The target is an OmpR/PhoB-type domain-containing protein from Actinomycetota.

Target sequence: MANSPLGPAETAVLRVLVDRVGRVTGRPDLNRLAGLDGSERRCDAALVTLRRLLGPGSIKTIRRRGWMLSEQSVDSARFLLDSRR

Starting binder: SPILEKQLKELVKIFKKLKKAAKKSKNKKKRKQFVKSADRMVKKIEKIIKNIDKYSDDELRHKIFVLNILAANGALMIKQQFERDKEEEKKKNQ

Every structure and binding outcome here comes from computation, and none has been measured.

What happens when the starting binder takes Phe15→Gln and Leu70→Ser? Predicted binding is reduced. Both changes replace a hydrophobic side chain with a polar one, but neither design can be placed reliably on the target, so contacts offer no explanation.

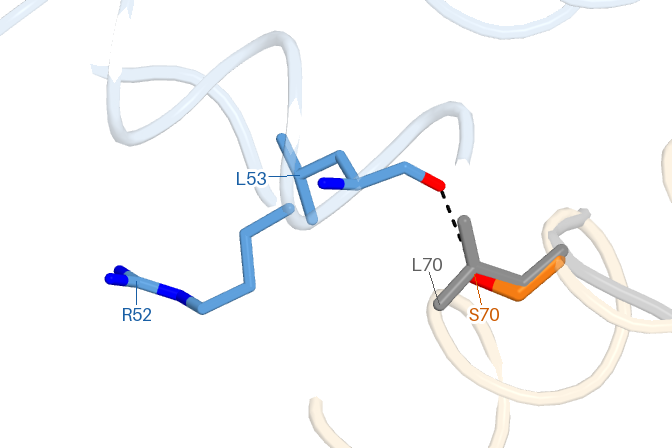
Leu70→Ser near target Arg52 and Leu53, with the old binder laid onto the new pose, the old side chain gray, the new one orange and target residues blue. Each close-up shows one of several predicted models, with close polar atoms joined by dashes; the text goes by what most predictions agree on, which may be fewer bonds.

How does the binder respond to Arg40→Leu with Arg84→Glu? Predicted binding is essentially unchanged. Two positive charges go and a negative one arrives, yet the placement stays uncertain and the starting design remains the current lead.

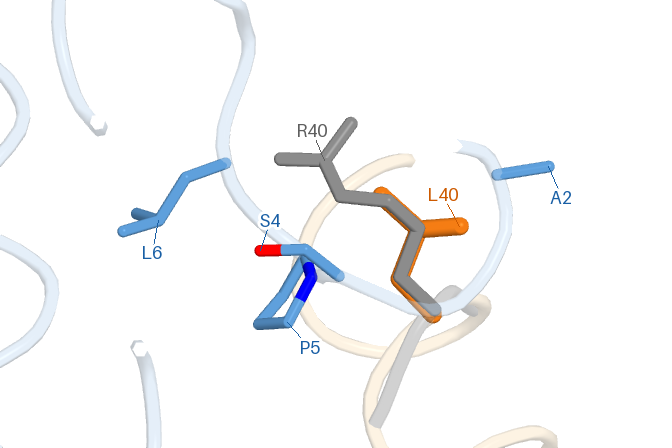
Arg40→Leu near target Ala2, Ser4, Pro5 and Leu6, with the old binder laid onto the new pose.

What about Ile69→Thr, in the binder's third helix? The modelled interaction gets stronger, and this mutant becomes the current lead. A credible pose now appears, with the smaller, more polar threonine grazing target Leu53. So light a contact does not by itself explain the gain.

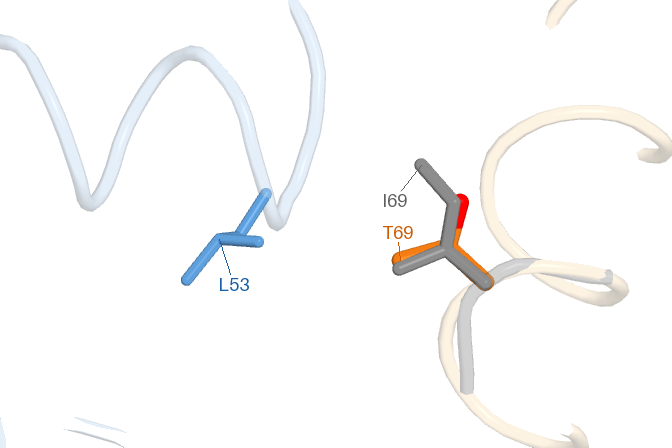
Ile69→Thr beside target Leu53.

What does Gln33→Lys do in the second helix? It is predicted to be very damaging. The glutamine brushes target Asp82, so a positive charge might seem a natural partner, but the mutant has no dependable pose. A nearby opposite charge is no guarantee of a gain.

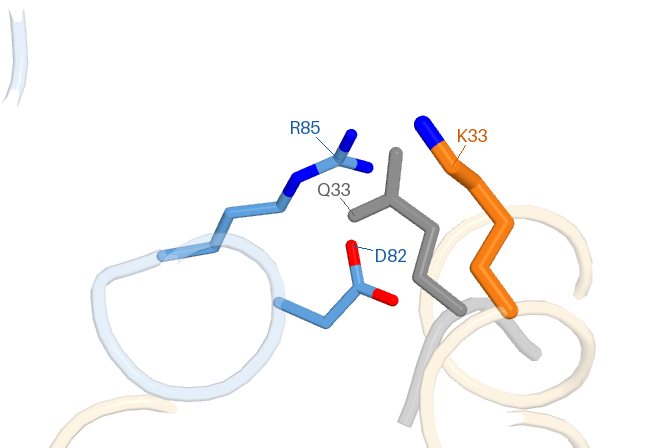
Gln33→Lys with target Asp82 and Arg85.

How does Leu76→Phe fare in the third helix? It comes out far behind in the prediction. The leucine rests against target Asn3, and with phenylalanine the binder loses its defined placement. The rigid ring may be too bulky here.

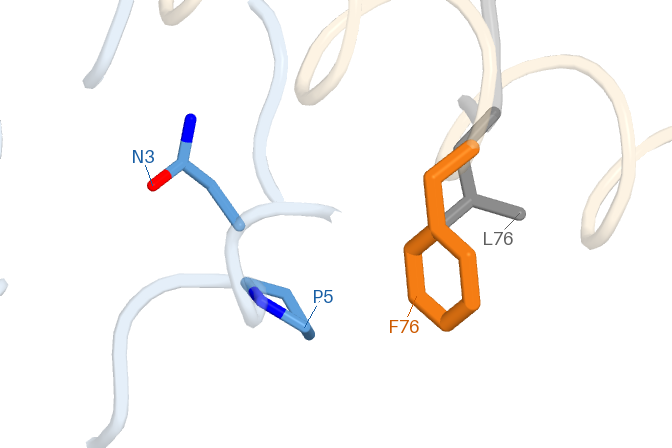
Leu76→Phe with target Asn3 and Pro5.

And Leu76→Gln together with Gln80→Asp? Predicted binding is improved, and both changes enter the current lead. Binder residue 76 trades target Asn3 for Arg85. Where Gln80 only skimmed that arginine, Asp80 lies against it and forms a salt bridge. Binder Met77 also reaches Arg85, while binder Asn73 loses target Leu80. Charge pairing plausibly helps, though neither change is tested alone.

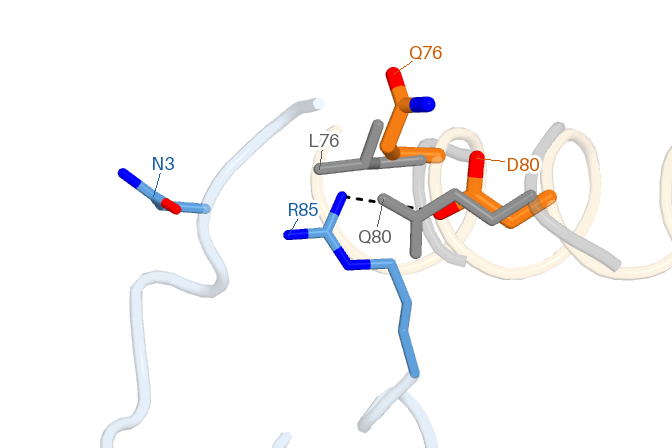
Gln80→Asp and Leu76→Gln with target Asn3 and Arg85.

Does Glu89→Ala, near the end of the third helix, make a difference? The modelled interaction gets much weaker, and no reliable pose remains. The glutamate has no lasting contact with the target, so the interface does not account for the loss.

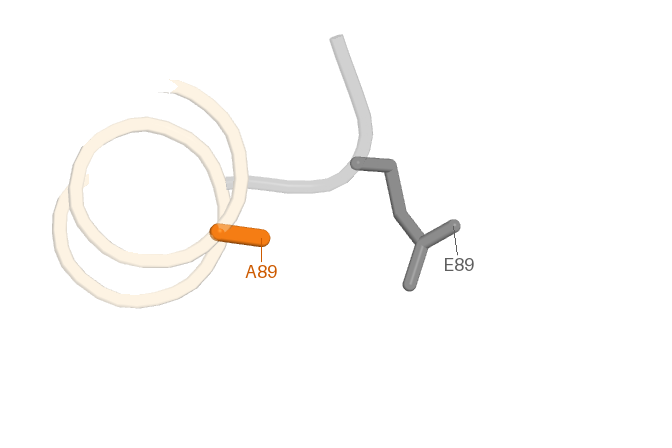
Glu89→Ala laid onto the earlier design's pose, with no target residue close enough to draw.

What follows from Lys30→Arg, Phe34→Tyr and Met41→Tyr, all in the second helix? Predicted binding is far weaker, with no trustworthy placement. In the current lead, Lys30 hydrogen-bonds to the backbone of target Arg84, Phe34 lies against target Phe79 and Ser83, and Met41 covers target Asp75, Ser76 and Phe79. Larger side chains may crowd this face, but the blame cannot be divided among them.

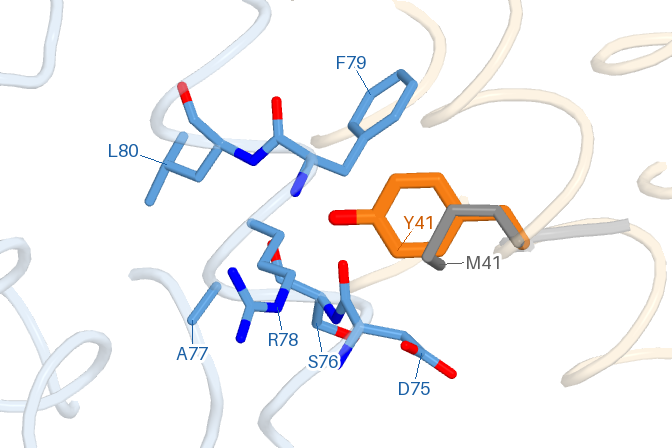
Met41→Tyr laid onto the earlier design's pose, with target residues Asp75 through Leu80.

What is the effect of Asn73→Ile in the third helix? It is predicted to be advantageous and joins the current lead. The asparagine sits against target Pro5; isoleucine keeps that contact and adds target Leu80. A hydrophobic side chain probably suits these nonpolar neighbors better. The gain comes even though binder Met77 and Asp80 let go of target Arg85, salt bridge included.

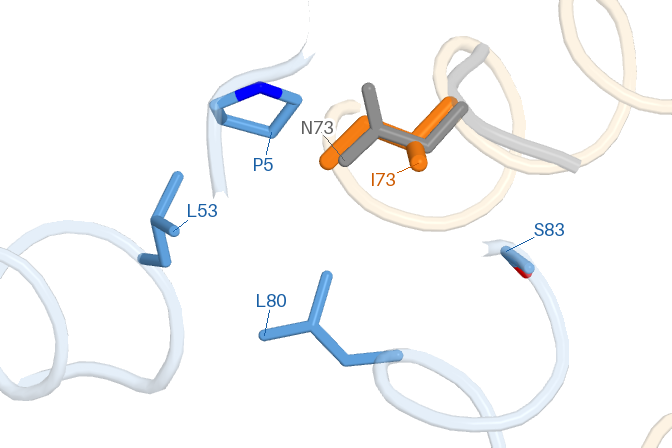
Asn73→Ile with target Pro5, Leu53, Leu80 and Ser83.

Where do Lys44→Ser and Gly74→Leu leave the binder? Far behind the current lead in the prediction. Lys44's hydrogen bond to the backbone of target Gln72 gives way to one from serine to target Asp75. Leu74 presses on target Phe79, which the glycine only skirted, along with Ser83. Binder Gln33 and Arg40 gain polar links to target Asp82, but binder Phe15 and Phe34 lose Phe79, and binder Lys30 loses its bond to target Arg84. The leucine may be displacing the aromatic rings, although the serine could also contribute.

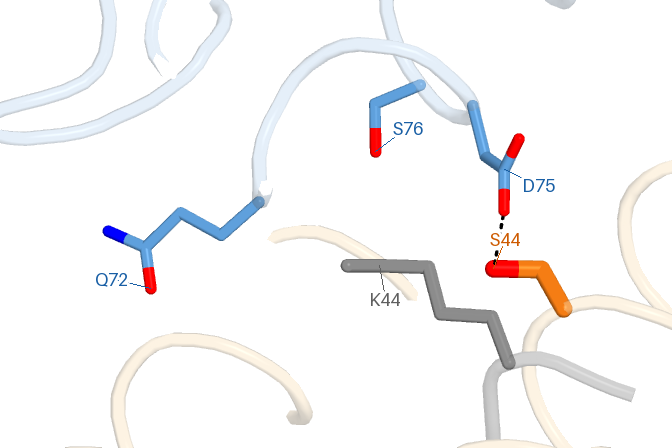
Lys44→Ser with target Gln72, Asp75 and Ser76.

How does a mutant with Phe15→Ser, Phe34→Tyr and Val66→Ala compare? Predicted binding is sharply reduced, and the pose becomes uncertain. In the current lead both phenylalanines, from the first and second helices, meet target Phe79, while Val66 in the third meets target Leu54. Each change shrinks a hydrophobic side chain or adds polarity, so weakened nonpolar packing is a reasonable inference for the group.

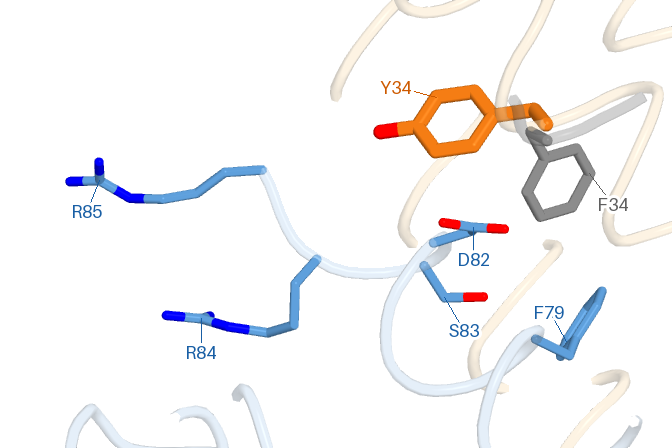
Phe34→Tyr laid onto the earlier design's pose, with target Phe79, Asp82, Ser83, Arg84 and Arg85.

What if a charge in the first helix is reversed by Glu5→Lys? The change is predicted to be tolerated, with no clear gain, and is not kept. Neither side chain holds a contact with the target.

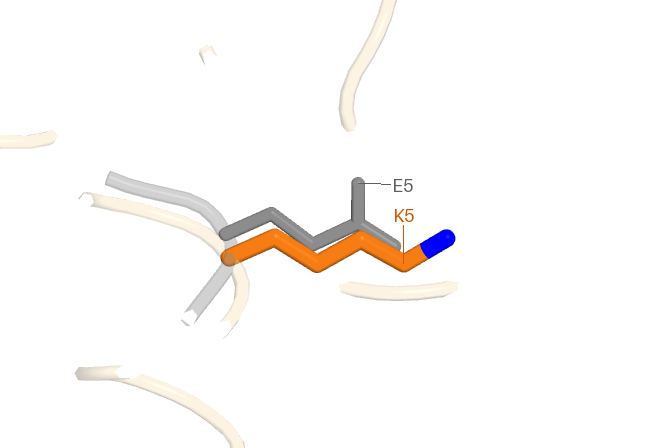
Glu5→Lys, with no target residue close enough to draw.

And Lys47→Arg, in the second helix? Predicted binding stays about the same, as fits a swap that preserves charge and engages no target residue consistently. The current lead keeps its lysine.

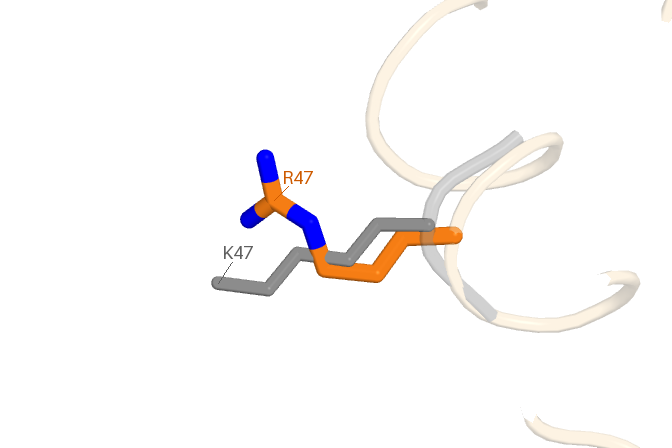
Lys47→Arg, with no target residue near enough to show.

What comes of combining Arg31→Ala, Gln33→Lys and Lys44→Phe in that helix? This mutant comes out ahead in the prediction and becomes the current lead. Binder position 31 has no persistent target contact either way, and Lys33 brushes target Asp82 just as glutamine did. Phe44 gives up the backbone hydrogen bond to target Gln72 and lightly touches Gln72, Asp75 and Ser76. Elsewhere, binder Asp80 recovers its salt bridge with target Arg85, while binder Arg40 loses one with target Asp75.

No single change can take the credit. Gln33→Lys was very damaging in the prediction when made alone in an earlier design, so its effect appears to depend on the surrounding sequence.

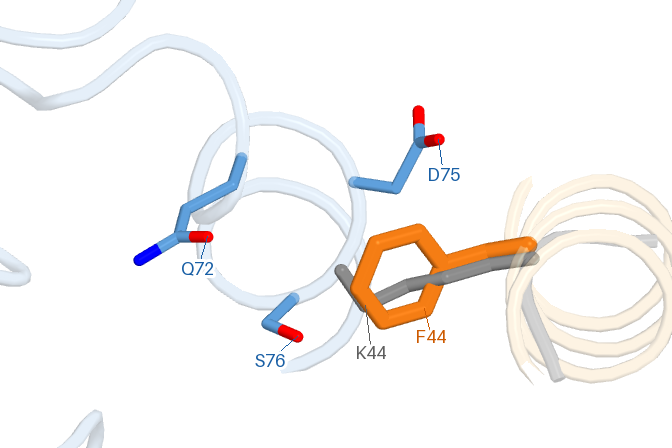
Lys44→Phe with target Gln72, Asp75 and Ser76.

What happens with Phe15→Ser plus Lys30→Met? The modelled interaction gets much weaker. The binder adopts a different pose, in which Ser15 has no stable contact to replace the ring's packing against target Phe79. Lys30 lay along target Arg85 and hydrogen-bonded to the backbone of Arg84 and Arg85, whereas Met30 merely grazes target Asn3.

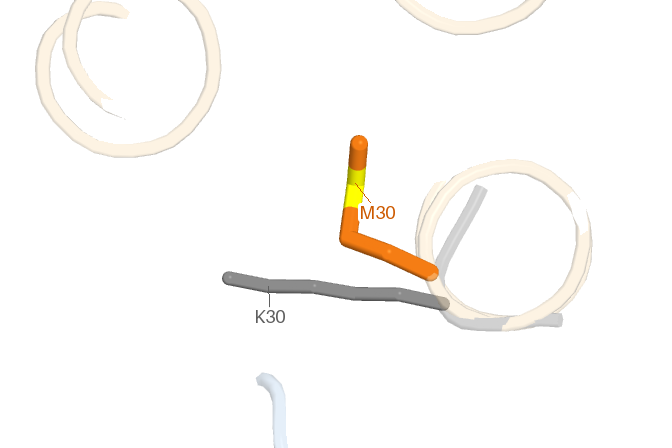
Lys30→Met with the old binder laid onto the new pose, and no target residue close enough to draw.

What about Lys30→Met alone? Predicted binding is weaker, though by less than with the pair. Methionine has no amino group to donate those hydrogen bonds and keeps no regular target contact, and binder Phe34 also loses target Ser83. The comparison suggests that Lys30 secures the target's tail and that removing binder Phe15 carries a further cost.

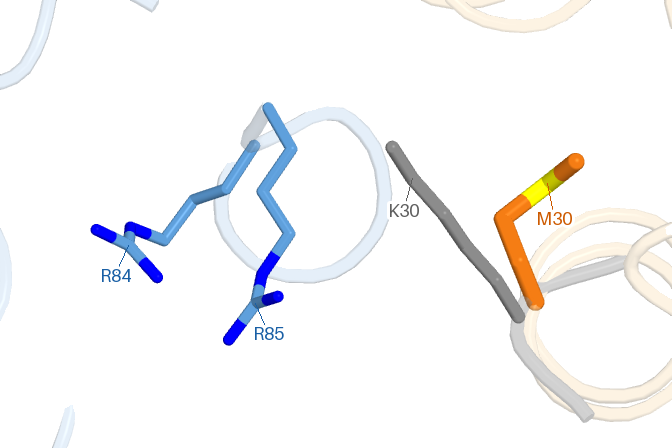
Lys30→Met with target Arg84 and Arg85.

How does Val42→Ala, in the second helix, turn out? It makes little difference to predicted binding and is not kept. Neither side chain engages the target steadily, and a new contact between binder Ala38 and target Phe79 brings no clear benefit.

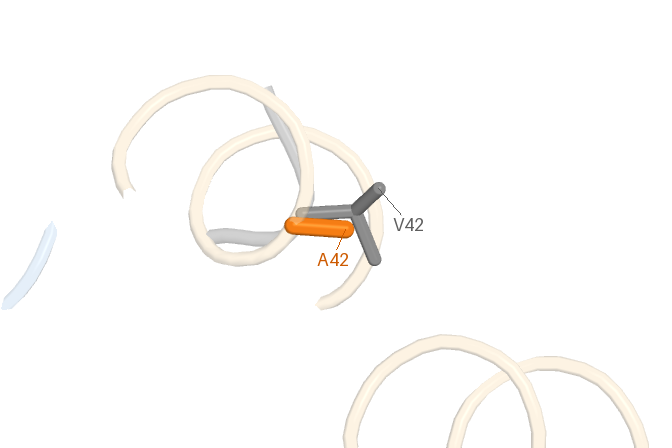
Val42→Ala, with no target residue close enough to draw.

The best design overall therefore carries Arg31→Ala, Gln33→Lys, Lys44→Phe, Ile69→Thr, Asn73→Ile, Leu76→Gln and Gln80→Asp. Its predicted binding is far stronger than the starting binder's, and its interface is modelled with confidence.

Final binder: SPILEKQLKELVKIFKKLKKAAKKSKNKKKAKKFVKSADRMVKFIEKIIKNIDKYSDDELRHKIFVLNTLAAIGAQMIKDQFERDKEEEKKKNQ

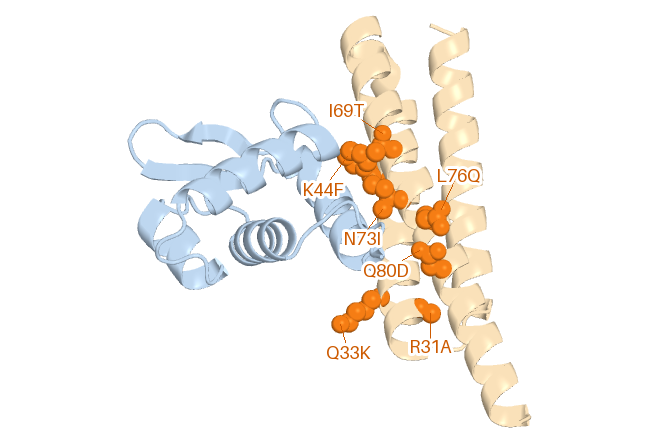
The whole final complex, with the target pale blue, the binder pale orange and side chains that differ from the start as orange spheres.

So what does this target want? The predictions favor a hydrophobic face around target Phe79, supplied by binder Phe15, Phe34, Met41 and Leu70. Beside it, they favor nonpolar side chains at binder position 73, where isoleucine meets target Pro5 and Leu80, and at 66, where valine meets target Leu54. Binder Met77 adds packing against target Ser83. Of these, only position 73 is tested alone.

At the polar edge, the predictions favor a hydrogen-bond donor, lysine, at binder position 30 for the backbone of target Arg84 and Arg85. The best design also offers Asp80 to target Arg85, and a small hydroxyl side chain, Ser37, to target Asp82. It leaves binder Arg40 and Arg84 near the like charges of target Arg78 and Arg85, respectively, and whether relieving this would help is unknown.

The predictions argue against stripping the donor from binder position 30, removing the ring at 15 or putting phenylalanine at 76. Less certainly, they discourage tyrosine at 34 or 41 and added bulk at 74. Positions outside the interface also need care: the changes at 5, 42 and 47 are predicted to be tolerated, but Glu89→Ala is not.